# Fitting a nanobody to a helix and strand of a Mur ligase domain

An acidic helix beside a β-strand poses two chemical problems. Glutamates are costly to take out of water unless they receive hydrogen bonds in return, while a strand's backbone pairs only with a precisely aligned partner. This site, on a Mur ligase domain-containing protein from Streptomyces, presents both.

Target sequence: MAETAVPKITPSVLTGGPVDLSRVHFVGLGGMGMLPVARVCAERGFTVSGSDTQTSEGLEVLAGLGVTVHVGHGAAQVPPNTSAVVFTYAVGEDNPEICEARRRGVAVVHRSAVLDVLKCSPPIDTLMSALV

Starting nanobody: QVQLQESGGGLVQAGGSLRLSCAASGRGSDFLYMGWFRQAPGKEREFVTAISRYLGRTNYADSVKGRFTISRDNAKNTAYLQMNSLKPEDTAVYYCAGTRTYNDMDLDYFAYWGQGTQVTVSS

All structures and effects on binding here are a model's computed judgments, not measurements. Numbering is sequential along each chain and follows no antibody scheme.

Initially, the binder's CDR2 loop meets the helix around target Glu60, CDR3 follows the strand from target Thr68 to Val71, and CDR1 adds a leucine contact. Each round mutates the template, meaning the best design so far, and is compared with it.

## Round 1: Asn103→Thr, Met105→Leu, Leu107→Glu

With these CDR3 mutations, predicted affinity decreases sharply. Binder Asn103 hydrogen-bonds to target Thr68 and the Gly66 backbone, and rests against Gly66 and Val67. Threonine only leans on target Thr68. Positions 105 and 107 have no steady contact before or after. The starting design remains the template.

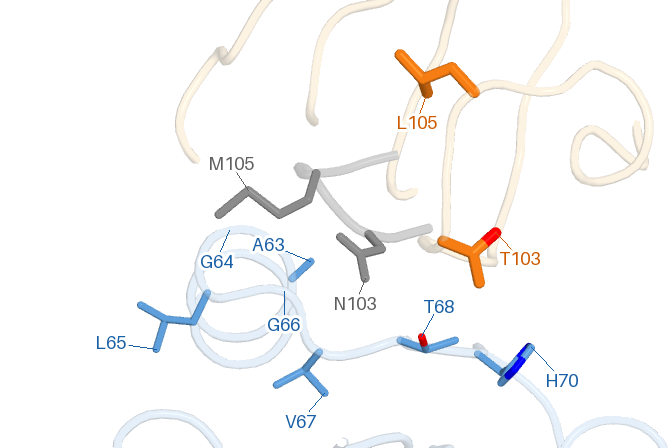
Asn103→Thr and Met105→Leu, with old side chains gray, new ones orange, and target residues including Gly66, Val67 and Thr68 blue. In every panel, a dashed line is a polar contact in that particular model; only those that persist from model to model count as bonds in the text.

## Round 2: Asp30→Ser, Leu32→Met, Leu55→Met

The modelled interaction gets weaker with this trio. In CDR1, position 30 only grazes target Thr55 either way, while Met32 adds target Leu59 and Glu60 to leucine's contacts. In CDR2, Met55 loses target Glu57. Touching more residues need not mean a better fit.

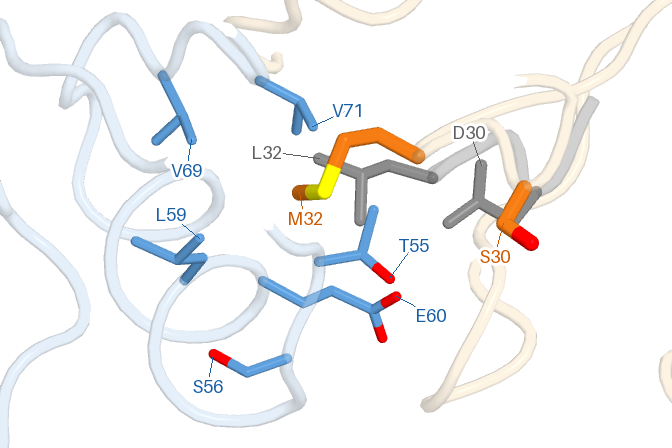
Leu32→Met and Asp30→Ser near target Thr55, Leu59, Glu60 and Val71.

## Round 3: Leu55→Phe

Phenylalanine here makes the nanobody less likely to bind, by the model. Leucine lies against target Glu57 and Glu60; the ring, in a different binding pose, leaves Glu57 and reaches as far as Val69 and Val71. The original arrangement may not accommodate its bulk.

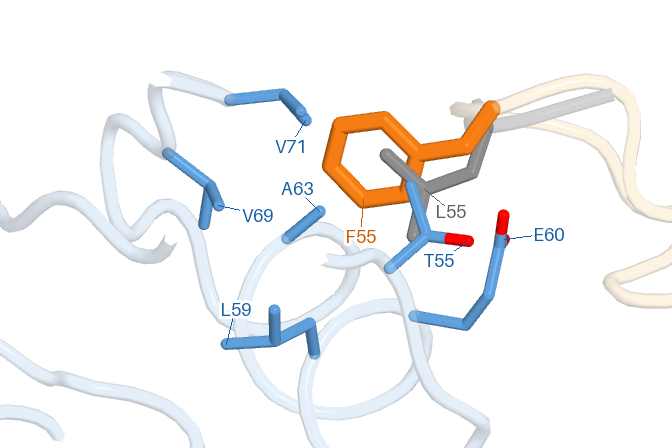
Leu55→Phe near target Glu60, Val69 and Val71, with the old binder overlaid on the new pose.

## Round 4: Asn103→Thr

Predicted affinity decreases with this mutation alone. The hydrogen bonds to target Gly66 and Thr68 disappear, leaving a glancing touch on Thr68. Threonine's hydroxyl probably lacks the reach of asparagine's amide. The drop is smaller than in round 1, suggesting that the other mutations there add a cost.

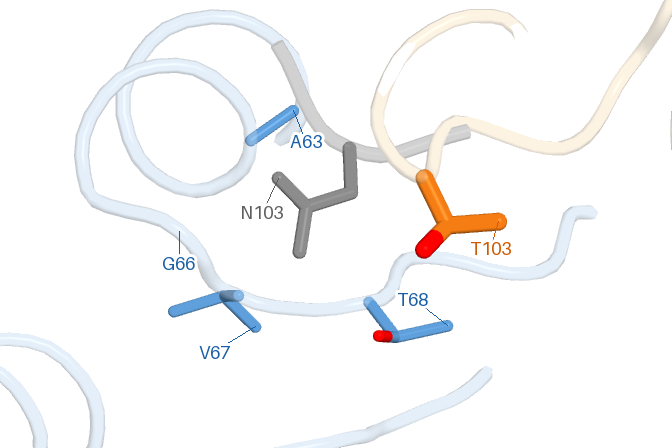
Asn103→Thr beside target Gly66, Val67 and Thr68.

## Round 5: Tyr54→Trp, Leu55→Ile, Asn103→Asp

This combination is far less likely to bind, by the model. The template hydrogen-bonds to target Thr55 through Tyr54 and to target Gly66 through Asn103, but the variant cannot be placed reliably. Tryptophan's bulk or aspartate's lack of a side-chain donor could contribute.

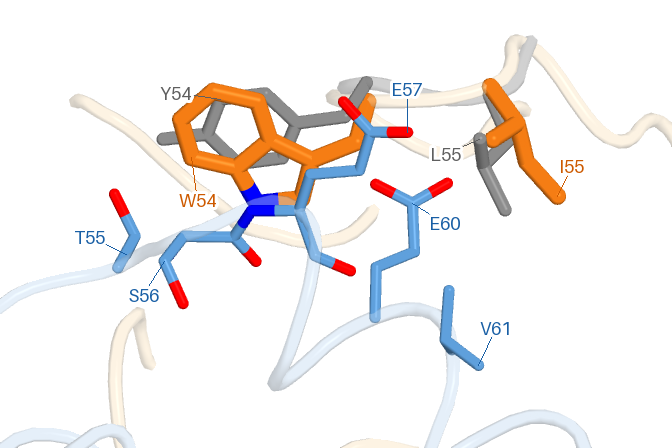
Tyr54→Trp and Leu55→Ile, overlaid on the template's pose, near target Thr55, Glu57 and Glu60.

## Round 6: Tyr54→Asn, Asp104→Val, Met105→Gly

Together, these mutations increase predicted affinity. In CDR2, Asn54 keeps tyrosine's hydrogen bond to target Thr55 and adds a side-chain bond to Glu60. In CDR3, Val104 keeps the backbone bond to target Ala63 and now nestles against Ala63 as well as Gly64. Position 105 still makes no steady contact. Elsewhere, binder Arg53 gains target Thr55, while binder Tyr102 loses target Ala63.

An amide donor plausibly suits the glutamate, and valine the small nonpolar patch, though neither is tested alone. All three mutations enter the template.

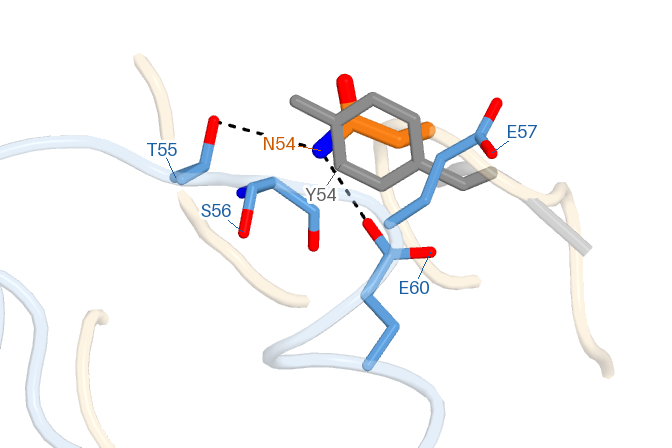
Tyr54→Asn beside target Thr55, Ser56, Glu57 and Glu60.

## Round 7: Tyr33→Leu, Leu55→Ile, Ala111→Ser

With one mutation in each CDR, the modelled interaction gets stronger. Binder Ile55 meets target Glu57 and Glu60 as leucine does, and positions 33 and 111 have no lasting contact in either form. Binder Tyr102 regains target Ala63, hinting at a loop adjustment. All three are carried forward.

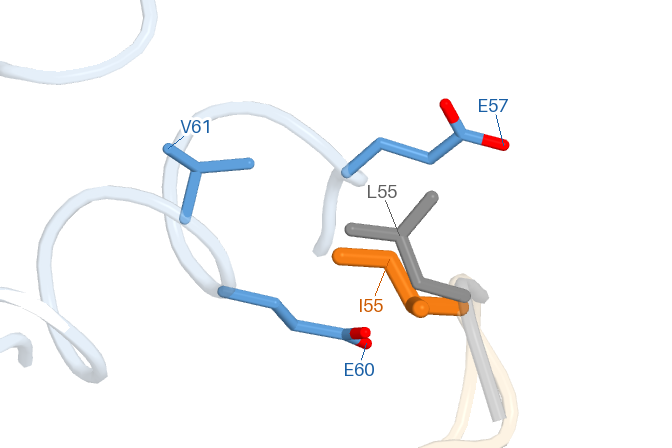
Leu55→Ile beside target Glu57, Glu60 and Val61.

## Round 8: Gly56→Arg

Arginine at this CDR2 position makes the modelled interaction much weaker. Glycine just brushes target Glu60, and arginine finds no steady partner despite the nearby acids. The pose shifts, and binder Asn54 loses its hydrogen bond to target Thr55. The loop probably needs glycine's small size or backbone freedom.

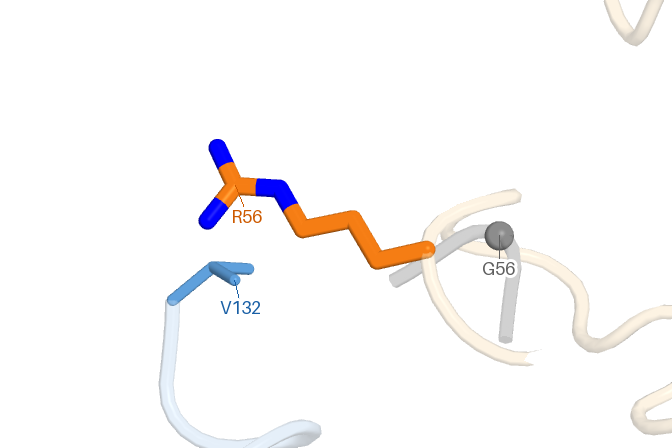
Gly56→Arg with target Val132, the old binder overlaid on the new pose.

## Round 9: Leu32→Ser, Asn54→His, Ile55→Tyr

Predicted affinity decreases steeply for this set. In the template, binder Leu32 touches target Thr55, Val69 and Val71, while positions 54 and 55 meet the helix. No dependable pose emerges for the variant, so lost nonpolar contact and a crowded CDR2 are only possible causes.

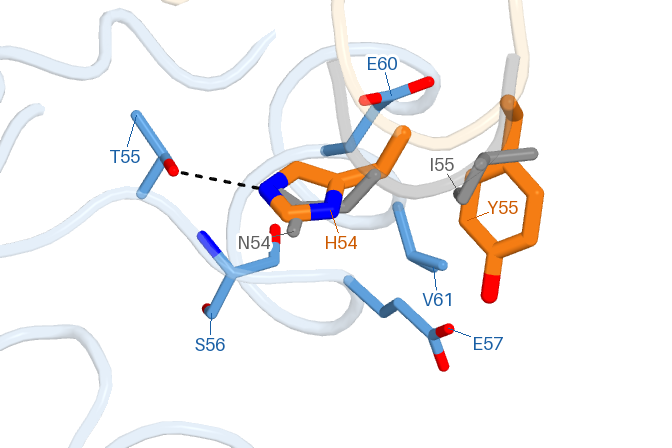
Asn54→His and Ile55→Tyr with target Thr55, Glu57 and Glu60.

## Round 10: Asn54→Tyr, Ile55→Leu, Val104→Glu

Two reversions and a new glutamate leave the design less likely to bind, by the model. Binder Tyr54 adds a bond to the target Thr55 backbone, and Leu55 reaches target Val61. However, binder Glu104 loses valine's close fit against target Ala63, keeping the backbone bond. Binder Leu32, Ser52 and Arg53 also lose packing contacts, so the scattered losses may outweigh the local gains.

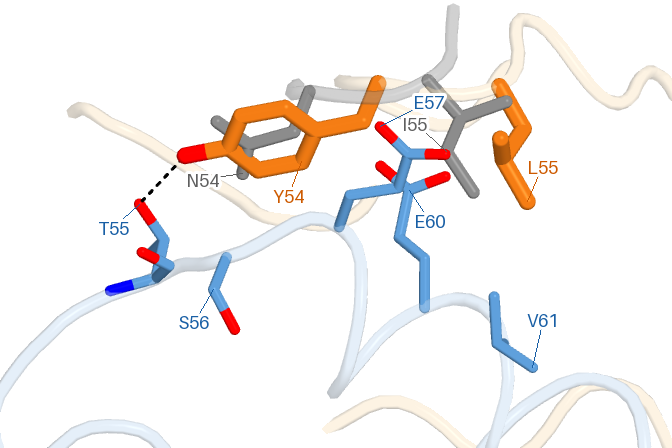
Asn54→Tyr and Ile55→Leu near target Thr55, Glu60 and Val61.

## Round 11: Leu32→Phe, Asn54→Asp, Ile55→Leu

These mutations greatly weaken the modelled interaction, and the pose becomes uncertain. Binder Asn54 sits against target Glu57 and Glu60, where aspartate could be repelled. Phenylalanine might also crowd leucine's place beside target Val69, but the effects cannot be separated.

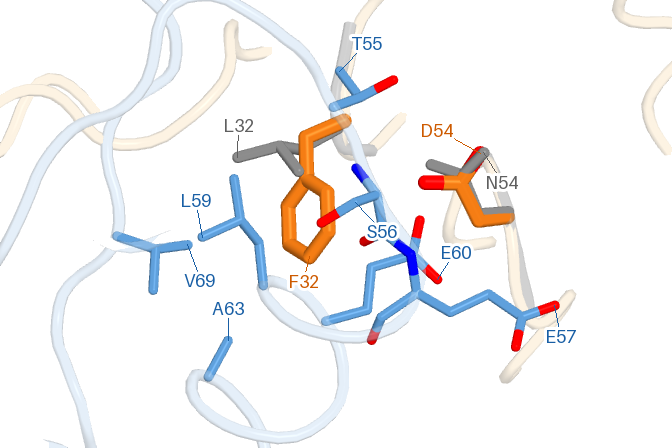
Asn54→Asp and Leu32→Phe, overlaid on the template's pose, near target Glu57, Glu60 and Val69.

## Round 12: Thr99→Ser

Removing this CDR3 methyl group makes the nanobody more likely to bind, by the model. Neither residue steadily touches the target, yet binder Leu32, Ile55 and Tyr102 gain contacts with target His70, Val61 and Glu60, respectively. The smaller residue may let the loops settle closer. Ser99 joins the template.

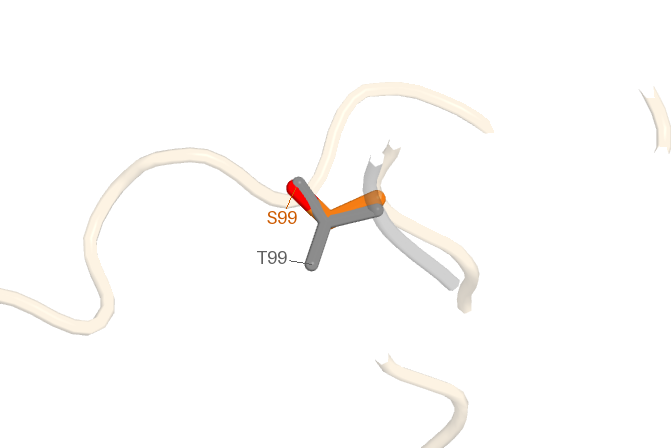
Thr99→Ser, with no target residue close enough to draw.

## Round 13: Tyr102→Ala

Predicted affinity decreases greatly when this CDR3 ring is removed. Alanine preserves the backbone hydrogen bond with target Val69 but loses tyrosine's contacts with Glu60 and Ala63. Binder Leu32 also parts from target His70. Backbone pairing apparently cannot replace the ring's coverage of the helix.

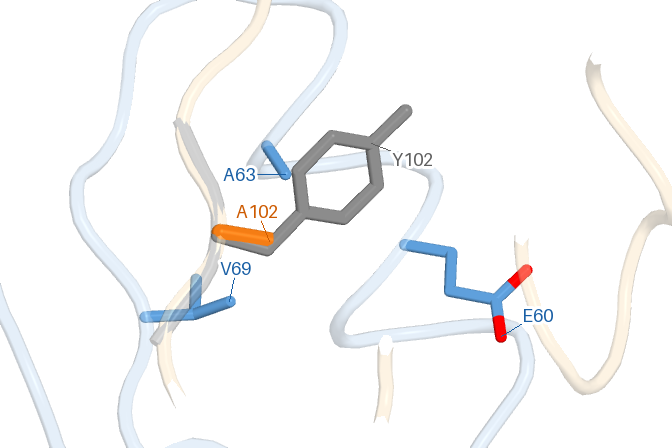
Tyr102→Ala beside target Glu60, Ala63 and Val69.

## Round 14: Ser52→Glu, Arg53→Thr, Arg100→Ser

By the model, this variant is much less likely to bind. In the template, binder Ser52 and the Arg53 backbone hydrogen-bond to target Glu60, and binder Arg100 pairs with target Val71. The new contacts are unresolved, but adding an acid while removing two positive charges plausibly suits this acidic site poorly.

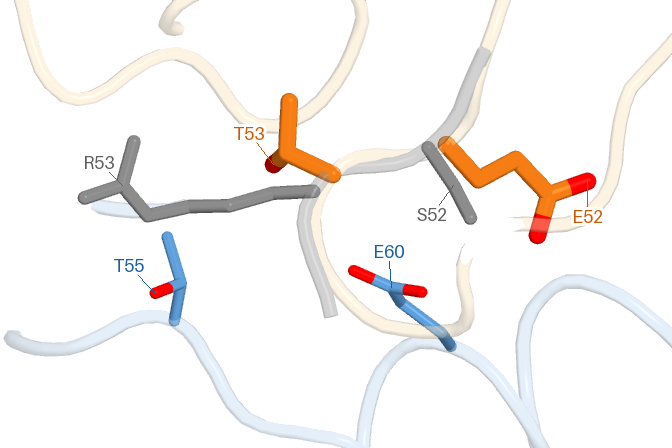
Ser52→Glu and Arg53→Thr, overlaid on the template's pose, near target Thr55 and Glu60.

## Round 15: Ile55→Thr, Tyr102→Arg, Tyr109→Val

The modelled interaction gets far weaker with these replacements. Binder Ile55 and Tyr102 cover the helix in the template, and Tyr109 in CDR3 rests on target Thr68. The variant has no trustworthy placement, perhaps because so much nonpolar surface is lost.

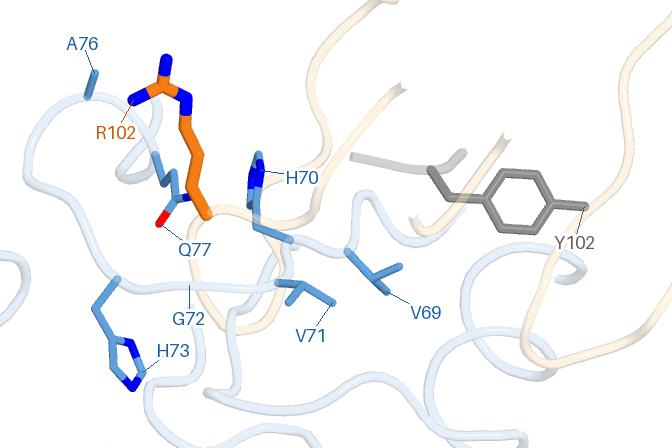
Tyr102→Arg, overlaid on the template's pose, near target Val69, His70 and Val71.

## Round 16: Asn54→Ser, Arg57→Leu, Tyr102→Phe

This set decreases predicted affinity. Binder Ser54 bonds to target Glu60 but lacks asparagine's bonds to Thr55 and Ser56. In CDR2, Leu57 loses arginine's bond to the target Glu60 backbone. Binder Phe102 keeps target Ala63 and Val69 but leaves Glu60. A thinner polar network is a likely cause.

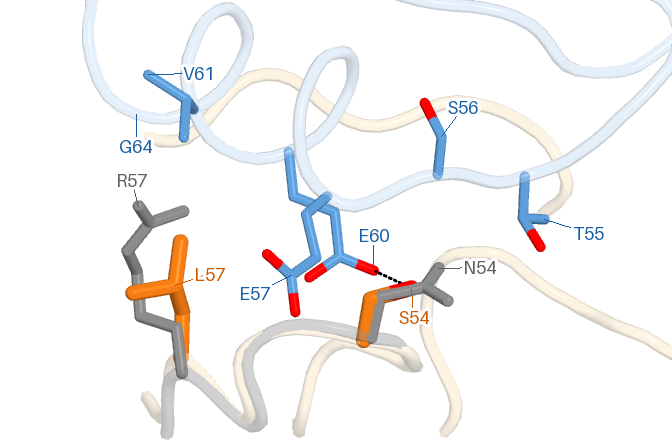
Asn54→Ser and Arg57→Leu near target Thr55, Ser56 and Glu60.

## Round 17: Leu32→Ile, Arg57→Met, Thr101→Pro

A large decrease in predicted affinity follows these mutations, with no clear binding pose. Proline lacks the hydroxyl that links binder Thr101 to target His70 and could distort CDR3. Methionine cannot reproduce arginine's bond to target Glu60, and isoleucine may fit the strand differently. Any could contribute.

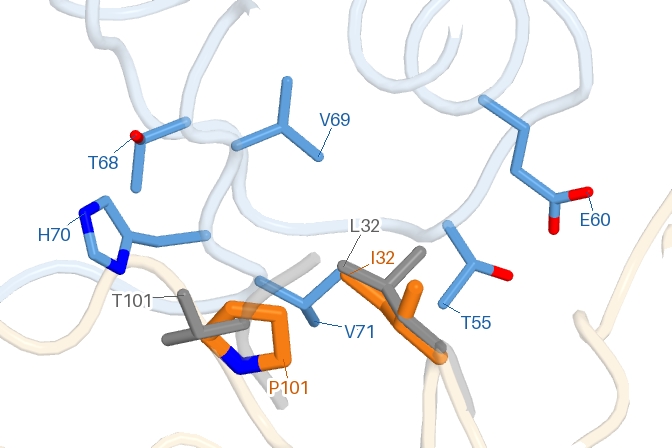
Leu32→Ile and Thr101→Pro, overlaid on the template's pose, near target Val69, His70 and Val71.

## Round 18: Ile55→Thr, Arg57→Lys, Tyr109→Trp

Here the modelled interaction becomes much weaker. The original residues meet the target helix and Thr68, and although lysine keeps the charge and tryptophan an aromatic ring, the variant's position is uncertain. Contacts therefore cannot explain the loss. Ile55→Thr also appears in round 15, but is never isolated.

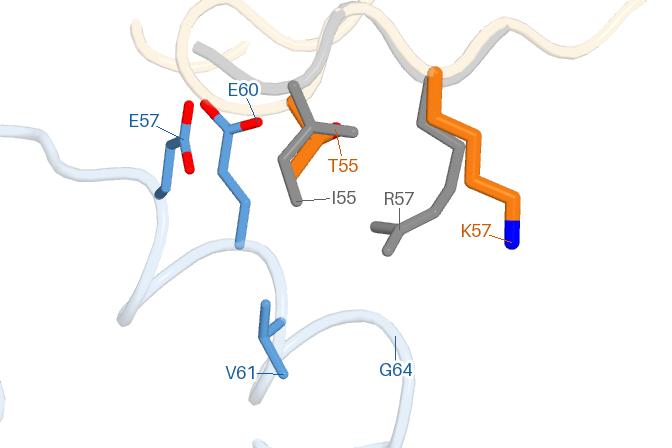
Ile55→Thr and Arg57→Lys, overlaid on the template's pose, near target Glu57, Glu60 and Val61.

## What this target wants

The best design is the template from round 12, with predicted affinity far above the start. It carries Tyr33→Leu, Tyr54→Asn, Leu55→Ile, Thr99→Ser, Asp104→Val, Met105→Gly and Ala111→Ser.

Final sequence: QVQLQESGGGLVQAGGSLRLSCAASGRGSDFLLMGWFRQAPGKEREFVTAISRNIGRTNYADSVKGRFTISRDNAKNTAYLQMNSLKPEDTAVYYCAGSRTYNVGDLDYFSYWGQGTQVTVSS

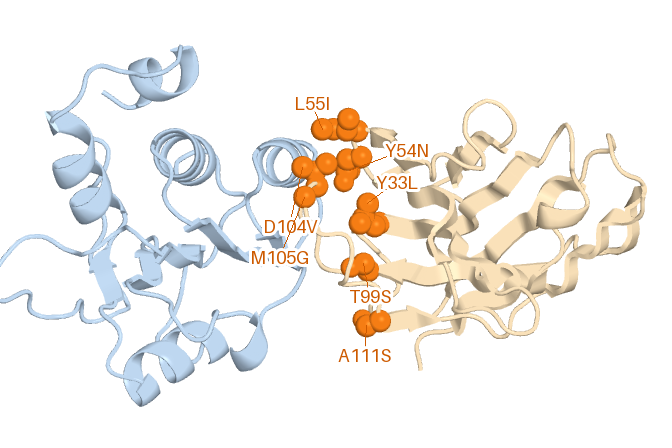
The final complex, with the target pale blue, the binder pale orange and the mutated side chains as orange spheres.

Around target Glu60, the predictions favor hydrogen-bond donors from binder Ser52, Asn54 and Arg57, together with an aliphatic side chain at 55 and glycine at 56. Along the strand, they favor backbone pairing through binder Arg100 and Tyr102, a hydroxyl at 101 and an amide at 103. Binder Leu32, Val104 and the rings of Tyr102 and Tyr109 supply packing, while a small serine at 99 appears to help indirectly.

Single mutations argue against phenylalanine at binder position 55, arginine at 56, alanine at 102 and threonine at 103. Less certainly, because the evidence comes from combinations, the predictions also disfavor acids at 52, 54, 103 and 104, polar residues at 55 and proline at 101.